# Tuning a minibinder against 2-phospho-L-lactate guanylyltransferase

The target is 2-phospho-L-lactate guanylyltransferase from Alphaproteobacteria, possibly a single domain of the enzyme. The site combines nonpolar strand residues with neighboring helices and loops that carry many charged side chains.

Target sequence: MLKEPRPGRVKTRLGRDIGLTTAAWWFRHQTRRLIRRLEDPRWHLILAVSPDREGLQSRIWPEHIDRLPQGPGTLGDRMARMLRSTPGPTLVIGADIPAVTTSHIALAFQTLNQNASVLGPAPDGGYWLVGLKHPARARQTLFQHVRWSTRHALQDTAKTLPEPTALTATLQDIDTAKDL

Starting binder, 93 residues: NDDDDEKDARDIRRALRLLRRILAGLSAKTQRRMYRLFRNYIRAIRAGDGAAAASAYLDLHFGLWRVAFPRNRRLLREFFRVNFVLFHRRISD

Co-folded model of the target and the binder:
Amino acid sequence: MLKEPRPGRVKTRLGRDIGLTTAAWWFRHQTRRLIRRLEDPRWHLILAVSPDREGLQSRIWPEHIDRLPQGPGTLGDRMARMLRSTPGPTLVIGADIPAVTTSHIALAFQTLNQNASVLGPAPDGGYWLVGLKHPARARQTLFQHVRWSTRHALQDTAKTLPEPTALTATLQDIDTAKDL
Amino acid sequence: NDDDDEKDARDIRRALRLLRRILAGLSAKTQRRMYRLFRNYIRAIRAGDGAAAASAYLDLHFGLWRVAFPRNRRLLREFFRVNFVLFHRRISD
């Protein structure tokens, strides 16, 4: 599941450095490349979009890719809502993972053969991927009390996941201008 | 505003026409369940209840995929495209 970028709200720091219009345009191109890279008949690729973005952004994604609204609430609230509605093994990935490949996604699903959950660490103490084998069975405590946007995000999230939990590949996400 | 209300009414009518085509040939029990999911969605949209609308959308999405995919793949995409536009117009964060 991917987060739709929007003009004026995409990576506020990046928008200030190079202008809001230019920042939104660059982010759109990277996400389209990610979509093309990750399409595979082994899974259903779905865009999780935010309703707090401009309406024109709804036309920048390929029409053949399904979209789901994230709805309101914290990142944890949004992810838990989406995961609980899915009927089988499900991964949630960030939109800003330039190095991710279909092999990384396949390995994460394969990891769920032996584990109830999976996390893909990011170097900063966050994560780029979280996955559940049986997401419809998730408890109400899923993603509760997570310090989002901190170095503690992975550890806090792991406490809320069904066990056993495994780690998969460590990948860098783009959450600042430093990786441009 | 009045423009948004007219667009909503048009989108709801189009979504219902698509839903009828998607459900054609399915059991009466399945059709009643899918129409109930759609009504729950529209009720949440009209109330401006973003959490309820998102939950109803997801239930409708995965419910319809289970009963109508892959036979009605094109109709399902068109149906959800219409409903996604409605969601985005009416629900703010």
């Amino acid at each position: 599941m991917l987060k739709e970028p929007r003009p004026g709200r995409v990576k506020t720091r990046l928008g200030r450095d190079i202008g809001l219009t230019t920042a939104a345009w660059w982010f759109r191109h990277q996400t389209r490349r990610l979509i093309r890279r990750l399409e595979d008949p082994r899974w259903h690729l779905i865009l999780a979009v935010s309703p707090d973005r401009e309406g024109l952004q709804s036309r920048i994604w390929p029409e053949h890719i399904d979209r789901l609204p994230q709805g309101p609430g914290t990142l944890g609230d949004r992810m838990a809502r989406m995961l609980r509605s899915t009927p089988g093994p499900t991964l949630v990935i960030g939109a800003d993972i330039p190095a991710v490949t279909t092999s990384h996604i396949a390995l994460a699903f394969q990891t769920l053969n032996q584990n109830a959950s999976v996390l893909g660490p990011a170097p900063d103490g966050g994560y780029w991927l979280v996955g559940l084998k049986h997401p419809a069975r998730a408890r109400q405590t899923l993603f509760q009390h997570v310090r989002w946007s901190t170095r503690h995000a992975l550890q806090d999230t792991a406490k809320t996941l069904p066990e056993p939990t495994a780690l998969t590949a460590t990948l860098q996400d783009i959450d600042t201008a430093k990786d441009l | 505003n009045d423009d948004d209300d007219e667009k909503d009414a048009r989108d709801i009518r189009r979504a219902l026409r698509l839903l009828r085509r998607i459900l054609a040939g399915l059991s009466a029990k399945t059709q009643r369940r899918m129409y109930r999911l759609f009504r729950n969605y529209i009720r949440a949209i009209r109330a401006g209840d973003g959490a309820a609308a998102a939950s109803a959308y997801l239930d409708l999405h995965f419910g319809l995929w289970r009963v109508a995919f892959p036979r009605n793949r094109r109709l399902l995409r068109e149906f959800f495209r219409v409903n996604f536009v409605l969601f985005h117009r009416r629900i703010s964060d």

All structures and binding effects described here are computed rather than measured.

Two binder helices form most of the starting interface. On helix 3, Y57, L58, H61 and F62 gather around target L68. On helix 4, R77 and R81 meet target H64 and E63, while F84 and F87 cover target V49, P51, R67 and P69. Each step makes one change to the parent sequence, meaning the best design so far.

## 1. W65->L

The binder is modified through W65->L, and its predicted affinity falls. The tryptophan, on helix 3, only grazes target D66, yet the leucine variant cannot be placed reliably on the target. So light a contact does not explain the loss. W65 stays.

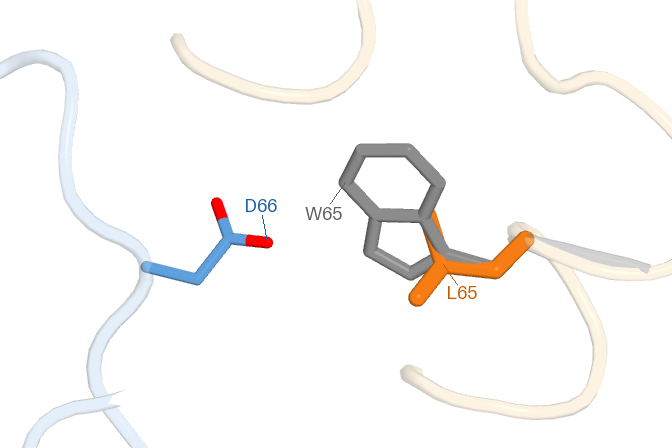
W65->L beside target D66, with the variant overlaid on the parent's pose, the old side chain gray, the new one orange and the target blue. The close-ups each come from a single predicted structure, whose polar contacts are dashed; some don't hold up in repeat predictions, and the text doesn't count them.

## 2. L58->I

For L58->I, the prediction is enhanced binding. Both side chains reach from helix 3 to target L68, R81, M82 and S85. Isoleucine branches closer to the backbone, so it may fit the same surface more snugly. I58 enters the parent sequence.

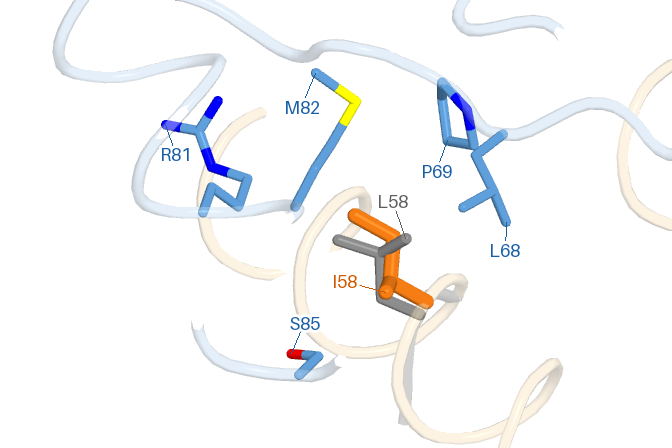
L58->I among target L68, P69, R81, M82 and S85.

## 3. A51->K

The A51->K change is predicted to hurt binding. Lysine keeps alanine's contact from helix 3 to target P72, but binder F84 loses its contact with target P69. A positive charge may be unwelcome so near target R81. Alanine is retained.

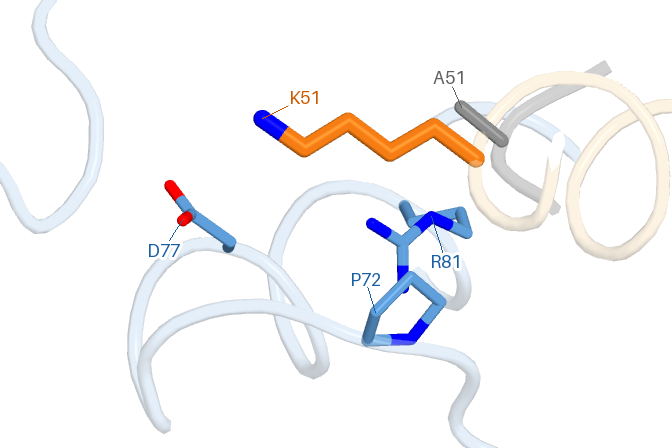
A51->K near target P72, D77 and R81.

## 4. A54->G

A54->G probably binds more loosely than the parent sequence in the model. The helix 3 alanine brushes target P69, Q70, G71 and R81, whereas glycine yields no dependable binding arrangement. Removing the methyl group frees the backbone and may destabilize the helix. A54 is kept.

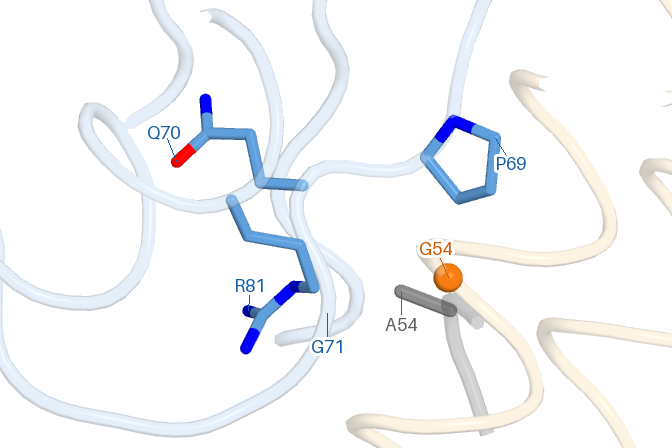
A54->G opposite target P69, Q70, G71 and R81.

## 5. A51->M

Predicted binding for A51->M is likely equal to that of the parent sequence. Methionine rests on target P72 as alanine does, gaining no partner from its length. That a long, neutral side chain is tolerated suggests lysine's difficulty is its charge. The parent sequence stands.

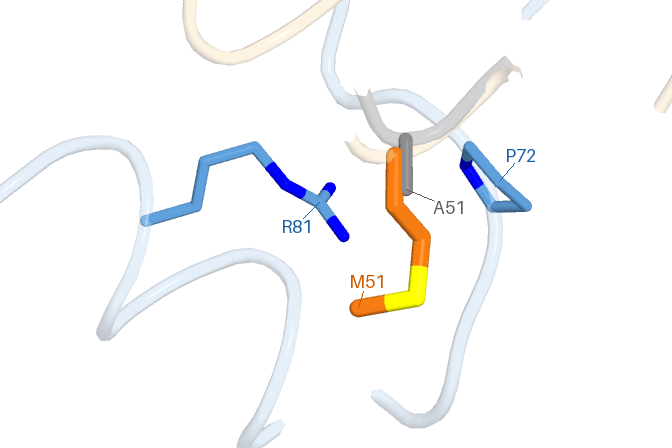
A51->M beside target P72 and R81.

## 6. D93->N

With D93->N, computed affinity holds steady. The binder's terminal aspartate makes a backbone hydrogen bond to target D52, but also brings two negative charges together. Asparagine has no lasting contact, while binder H88 gains one with target L56. These gains and losses may cancel, and D93 remains.

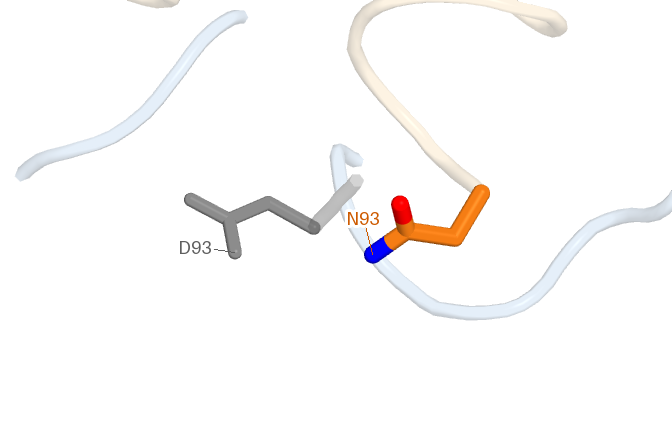
D93->N with the parent overlaid on the new pose and no target residue close enough to draw.

## 7. F62->M

The prediction for F62->M is reduced binding. Phenylalanine spreads from helix 3 across target I46, L68, S85, T86 and P87, of which methionine retains only T86. In this parent sequence, a flexible chain seems a poor substitute for the flat ring. The change is dropped.

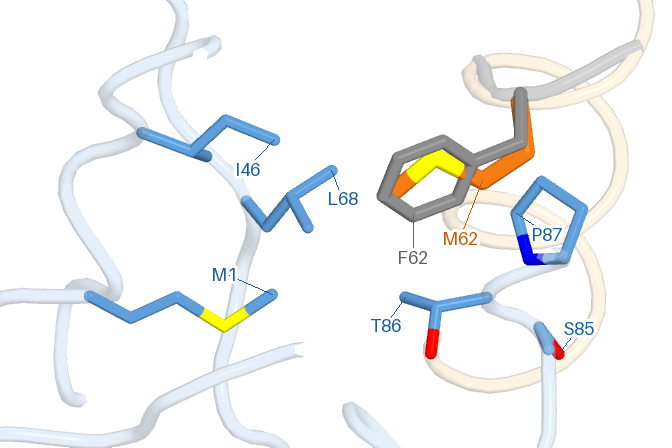
F62->M among target I46, L68, S85, T86 and P87.

## 8. A54->E

The A54->E change hurts predicted binding severely. Alanine's light contacts with target P69 through G71 and R81 give way to a complex too uncertain to interpret. Glutamate could in principle pair with target R81, but there is probably too little room for it. Alanine stays.

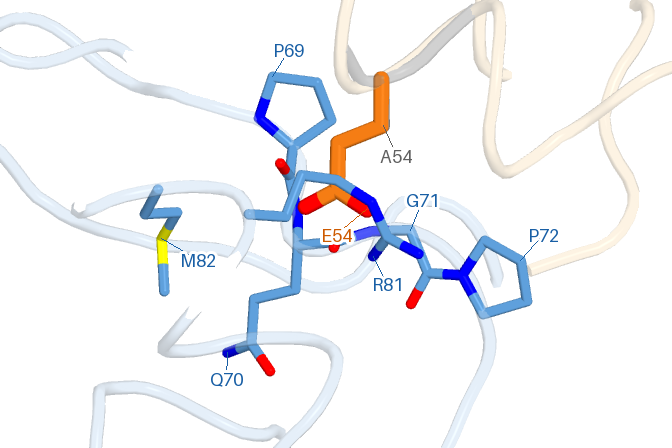
A54->E overlaid on the parent's pose, near target P69 through P72, R81 and M82.

## 9. S55->Q

S55->Q is modelled as probably tighter than the parent sequence. Serine, on helix 3, scarcely reaches target R81. Glutamine lies against that arginine and hydrogen-bonds to target S85, suggesting that its extra length brings a polar group within useful range. Q55 is carried forward.

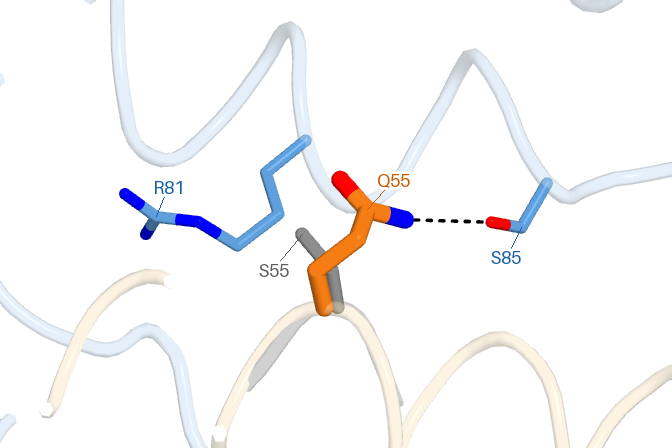
S55->Q beside target R81 and S85.

## 10. F62->D

Computed binding for F62->D is likely far worse than that of the parent sequence. The ring covers a largely nonpolar patch that includes target I46, L68 and P87, and with aspartate the binder finds no convincing placement. Burying a carboxylate there would presumably be costly. The change is rejected.

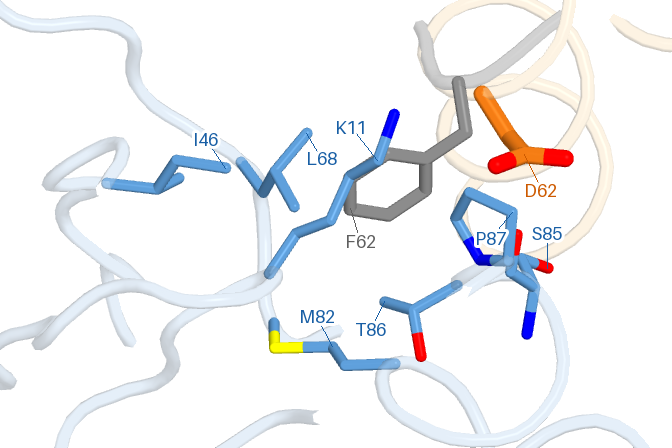
F62->D overlaid on the parent's pose, among target I46, L68, M82, S85, T86 and P87.

## 11. F62->L

When the binder is modified through F62->L, its expected affinity falls sharply. Phenylalanine's contacts with target I46, L68 and S85 through P87 give way to an uncertain binding mode. Leucine is also nonpolar, so hydrophobicity alone appears insufficient here. The parent sequence is unchanged.

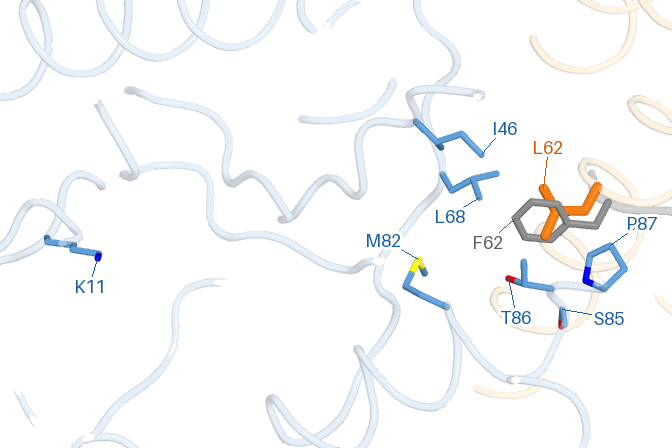
F62->L facing target I46, L68, M82, S85, T86 and P87.

## 12. F62->Y

For F62->Y, the prediction is greatly reduced binding. Tyrosine keeps target S85, T86 and P87 but leaves I46 and L68, and the binder shifts. Binder A54 and I58 pick up contacts with target R81 and S85, respectively. However, binder Q55 loses its hold on both, and binder D59 loses a hydrogen bond to S85. The added hydroxyl may not fit the original arrangement. Tyrosine is not adopted.

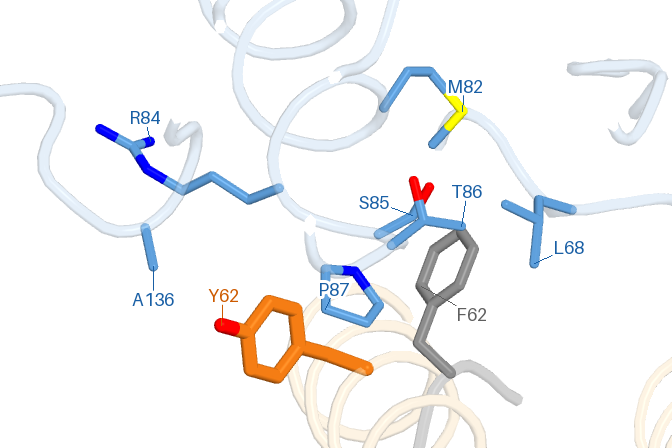
F62->Y near target L68, M82 and R84 through P87.

## 13. D93->Q

The D93->Q change is predicted to be neutral. In this parent sequence the terminal aspartate only skims target P51, D52 and R53, and glutamine settles on no partner. There seems to be little interaction to lose. D93 is kept.

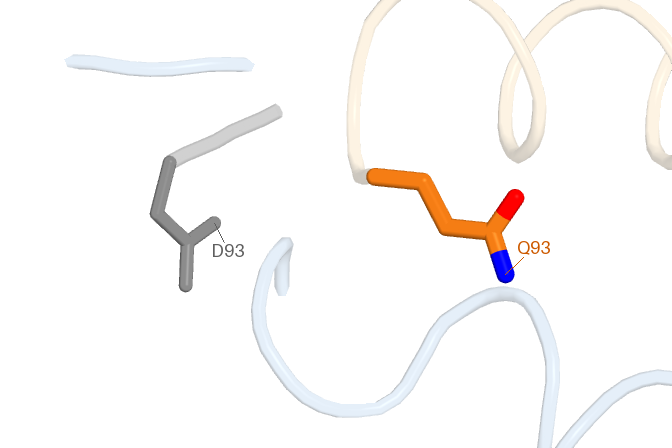
D93->Q with the parent overlaid on the new pose and no target residue within drawing range.

## 14. F84->R

F84->R is predicted to be much tighter than the parent sequence. The helix 4 phenylalanine lies on target V49, R67 and P69. Arginine instead rests against target L56 and hydrogen-bonds to its backbone, with a further backbone hydrogen bond to target Q57.

Elsewhere, binder A54 settles onto target P69, and binder F87 onto target D52 and L56. Arginine offers both a nonpolar stem and a hydrogen-bonding tip, which may help seat the binder against this target helix. R84 joins the parent sequence.

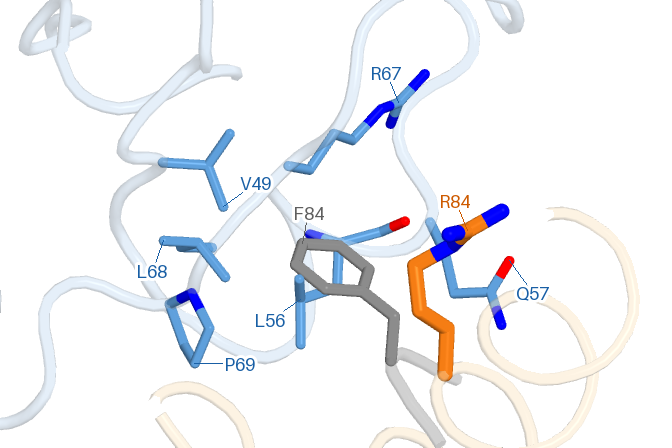
F84->R among target V49, L56, Q57, R67, L68 and P69.

## 15. F62->A

Modelled binding for F62->A is likely better than that of the parent sequence. Alanine gives up the ring's broad patch and only brushes target S85. Binder I58 gains contact with S85, and binder H61 trades packing against target D66 for a hydrogen bond to it. Binder D59 loses its bond to S85, and binder F87 leaves target P69.

The contacts do not fully explain the gain. A very small side chain may let helix 3 resettle where larger replacements cannot. However, the other replacements precede R84, so the effect of size cannot be separated from that of the new background. A62 is carried forward.

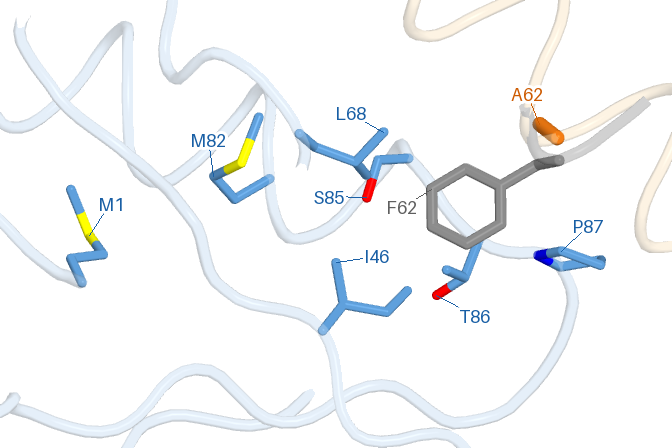
F62->A opposite target I46, L68, M82, S85, T86 and P87.

## 16. A54->I

With A54->I, predicted affinity drops steeply. Isoleucine keeps alanine's contact with target P69 and adds D52, but binder A51, I58 and D93 lose target P72, M82 and P51, respectively. The bulkier residue may act as a wedge. Together with glycine and glutamate, this suggests a need for a small, helix-favoring residue. A54 stays.

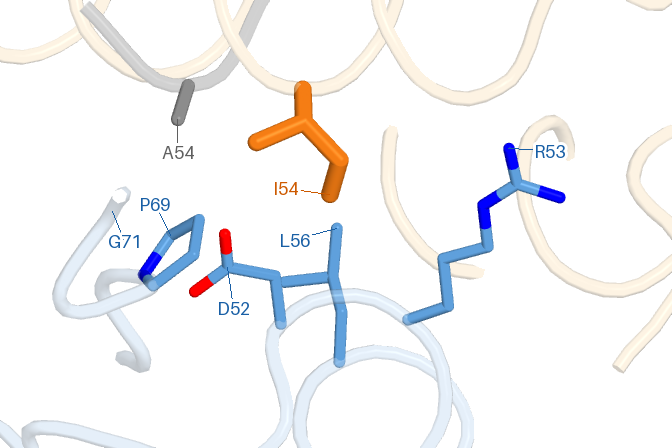
A54->I near target D52, R53, L56, P69 and G71.

## 17. D93->A

The prediction for D93->A is reduced binding. The aspartate now lies against target P51 and R53 and hydrogen-bonds to the backbone of D52, R53 and E54, despite E54's like charge. Alanine only grazes R53 and E54, although binder H61 regains packing against target D66.

A carboxylate suits the exposed backbone amides at the start of a helix. The earlier, neutral changes at this position occur in parents with a less engaged terminus, which may explain the difference. D93 is retained.

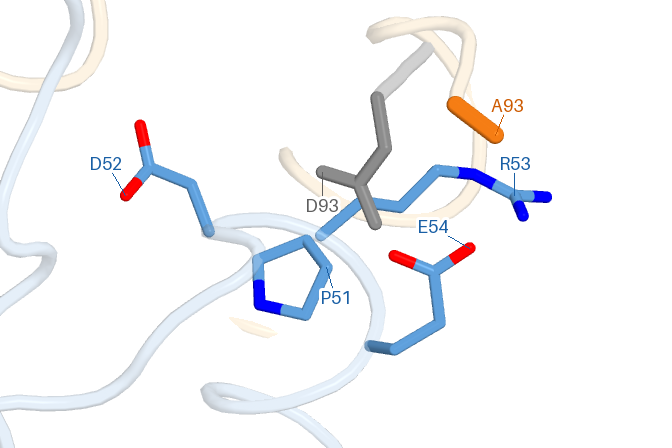
D93->A beside target P51, D52, R53 and E54.

## 18. F87->L

The F87->L change is expected to hurt binding badly. Phenylalanine on helix 4 covers target D52, R53 and L56, while leucine touches L56 and P69. Binder A51, R77 and H88 lose interactions with target P72, H64 and R53, and new contacts from binder Q55, A62 and R66 do not compensate. The broad ring may be what steadies helix 4 against the target helix. F87 stays.

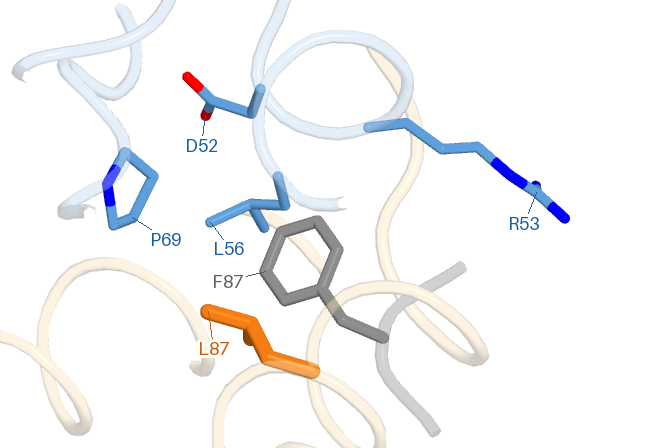
F87->L among target D52, R53, L56 and P69.

## The resulting design

The best design combines L58->I, S55->Q, F84->R and F62->A. It is predicted to bind far better than the start, and its interface is modelled with confidence.

Final sequence: NDDDDEKDARDIRRALRLLRRILAGLSAKTQRRMYRLFRNYIRAIRAGDGAAAAQAYIDLHAGLWRVAFPRNRRLLREFFRVNRVLFHRRISD

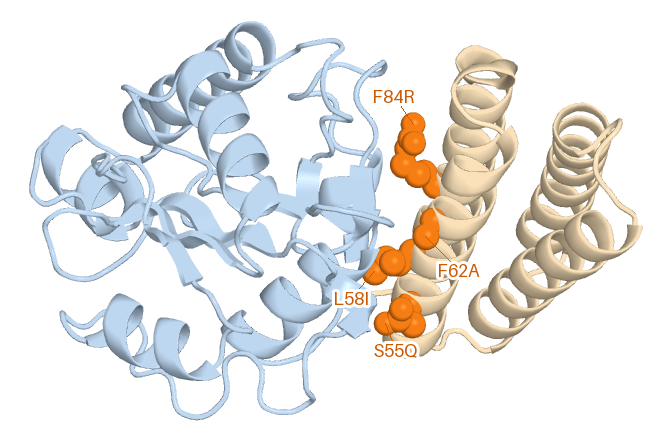
The whole final complex, with the target pale blue, the binder pale orange and side chains that differ from the start as orange spheres.

## What this target wants from a binder

On binder helix 3, the predictions favor a nonpolar core over target L68 and P69, with isoleucine preferred to leucine at 58 and alanine at 54. Binder Y57 and H61 complete that core, though neither is varied, and W65 reaches target H44 and P87. Glutamine is favored over serine at 55, although its contacts do not persist in the final model. Alanine suffices at 51 and, with R84 present, outperforms phenylalanine at 62.

On helix 4 and the tail, the predictions favor engaging the target from D52 to Q57. That means arginine at binder position 84 for packing and hydrogen bonding, phenylalanine at 87 for broad coverage, and aspartate at 93 to meet the target backbone.

They disfavor lysine at binder position 51, glycine or bulky residues at 54, leucine at 65 or 87, and alanine at 93 once the tail is engaged. Methionine, aspartate, leucine and tyrosine at 62 all weaken predicted binding, at least while position 84 is phenylalanine.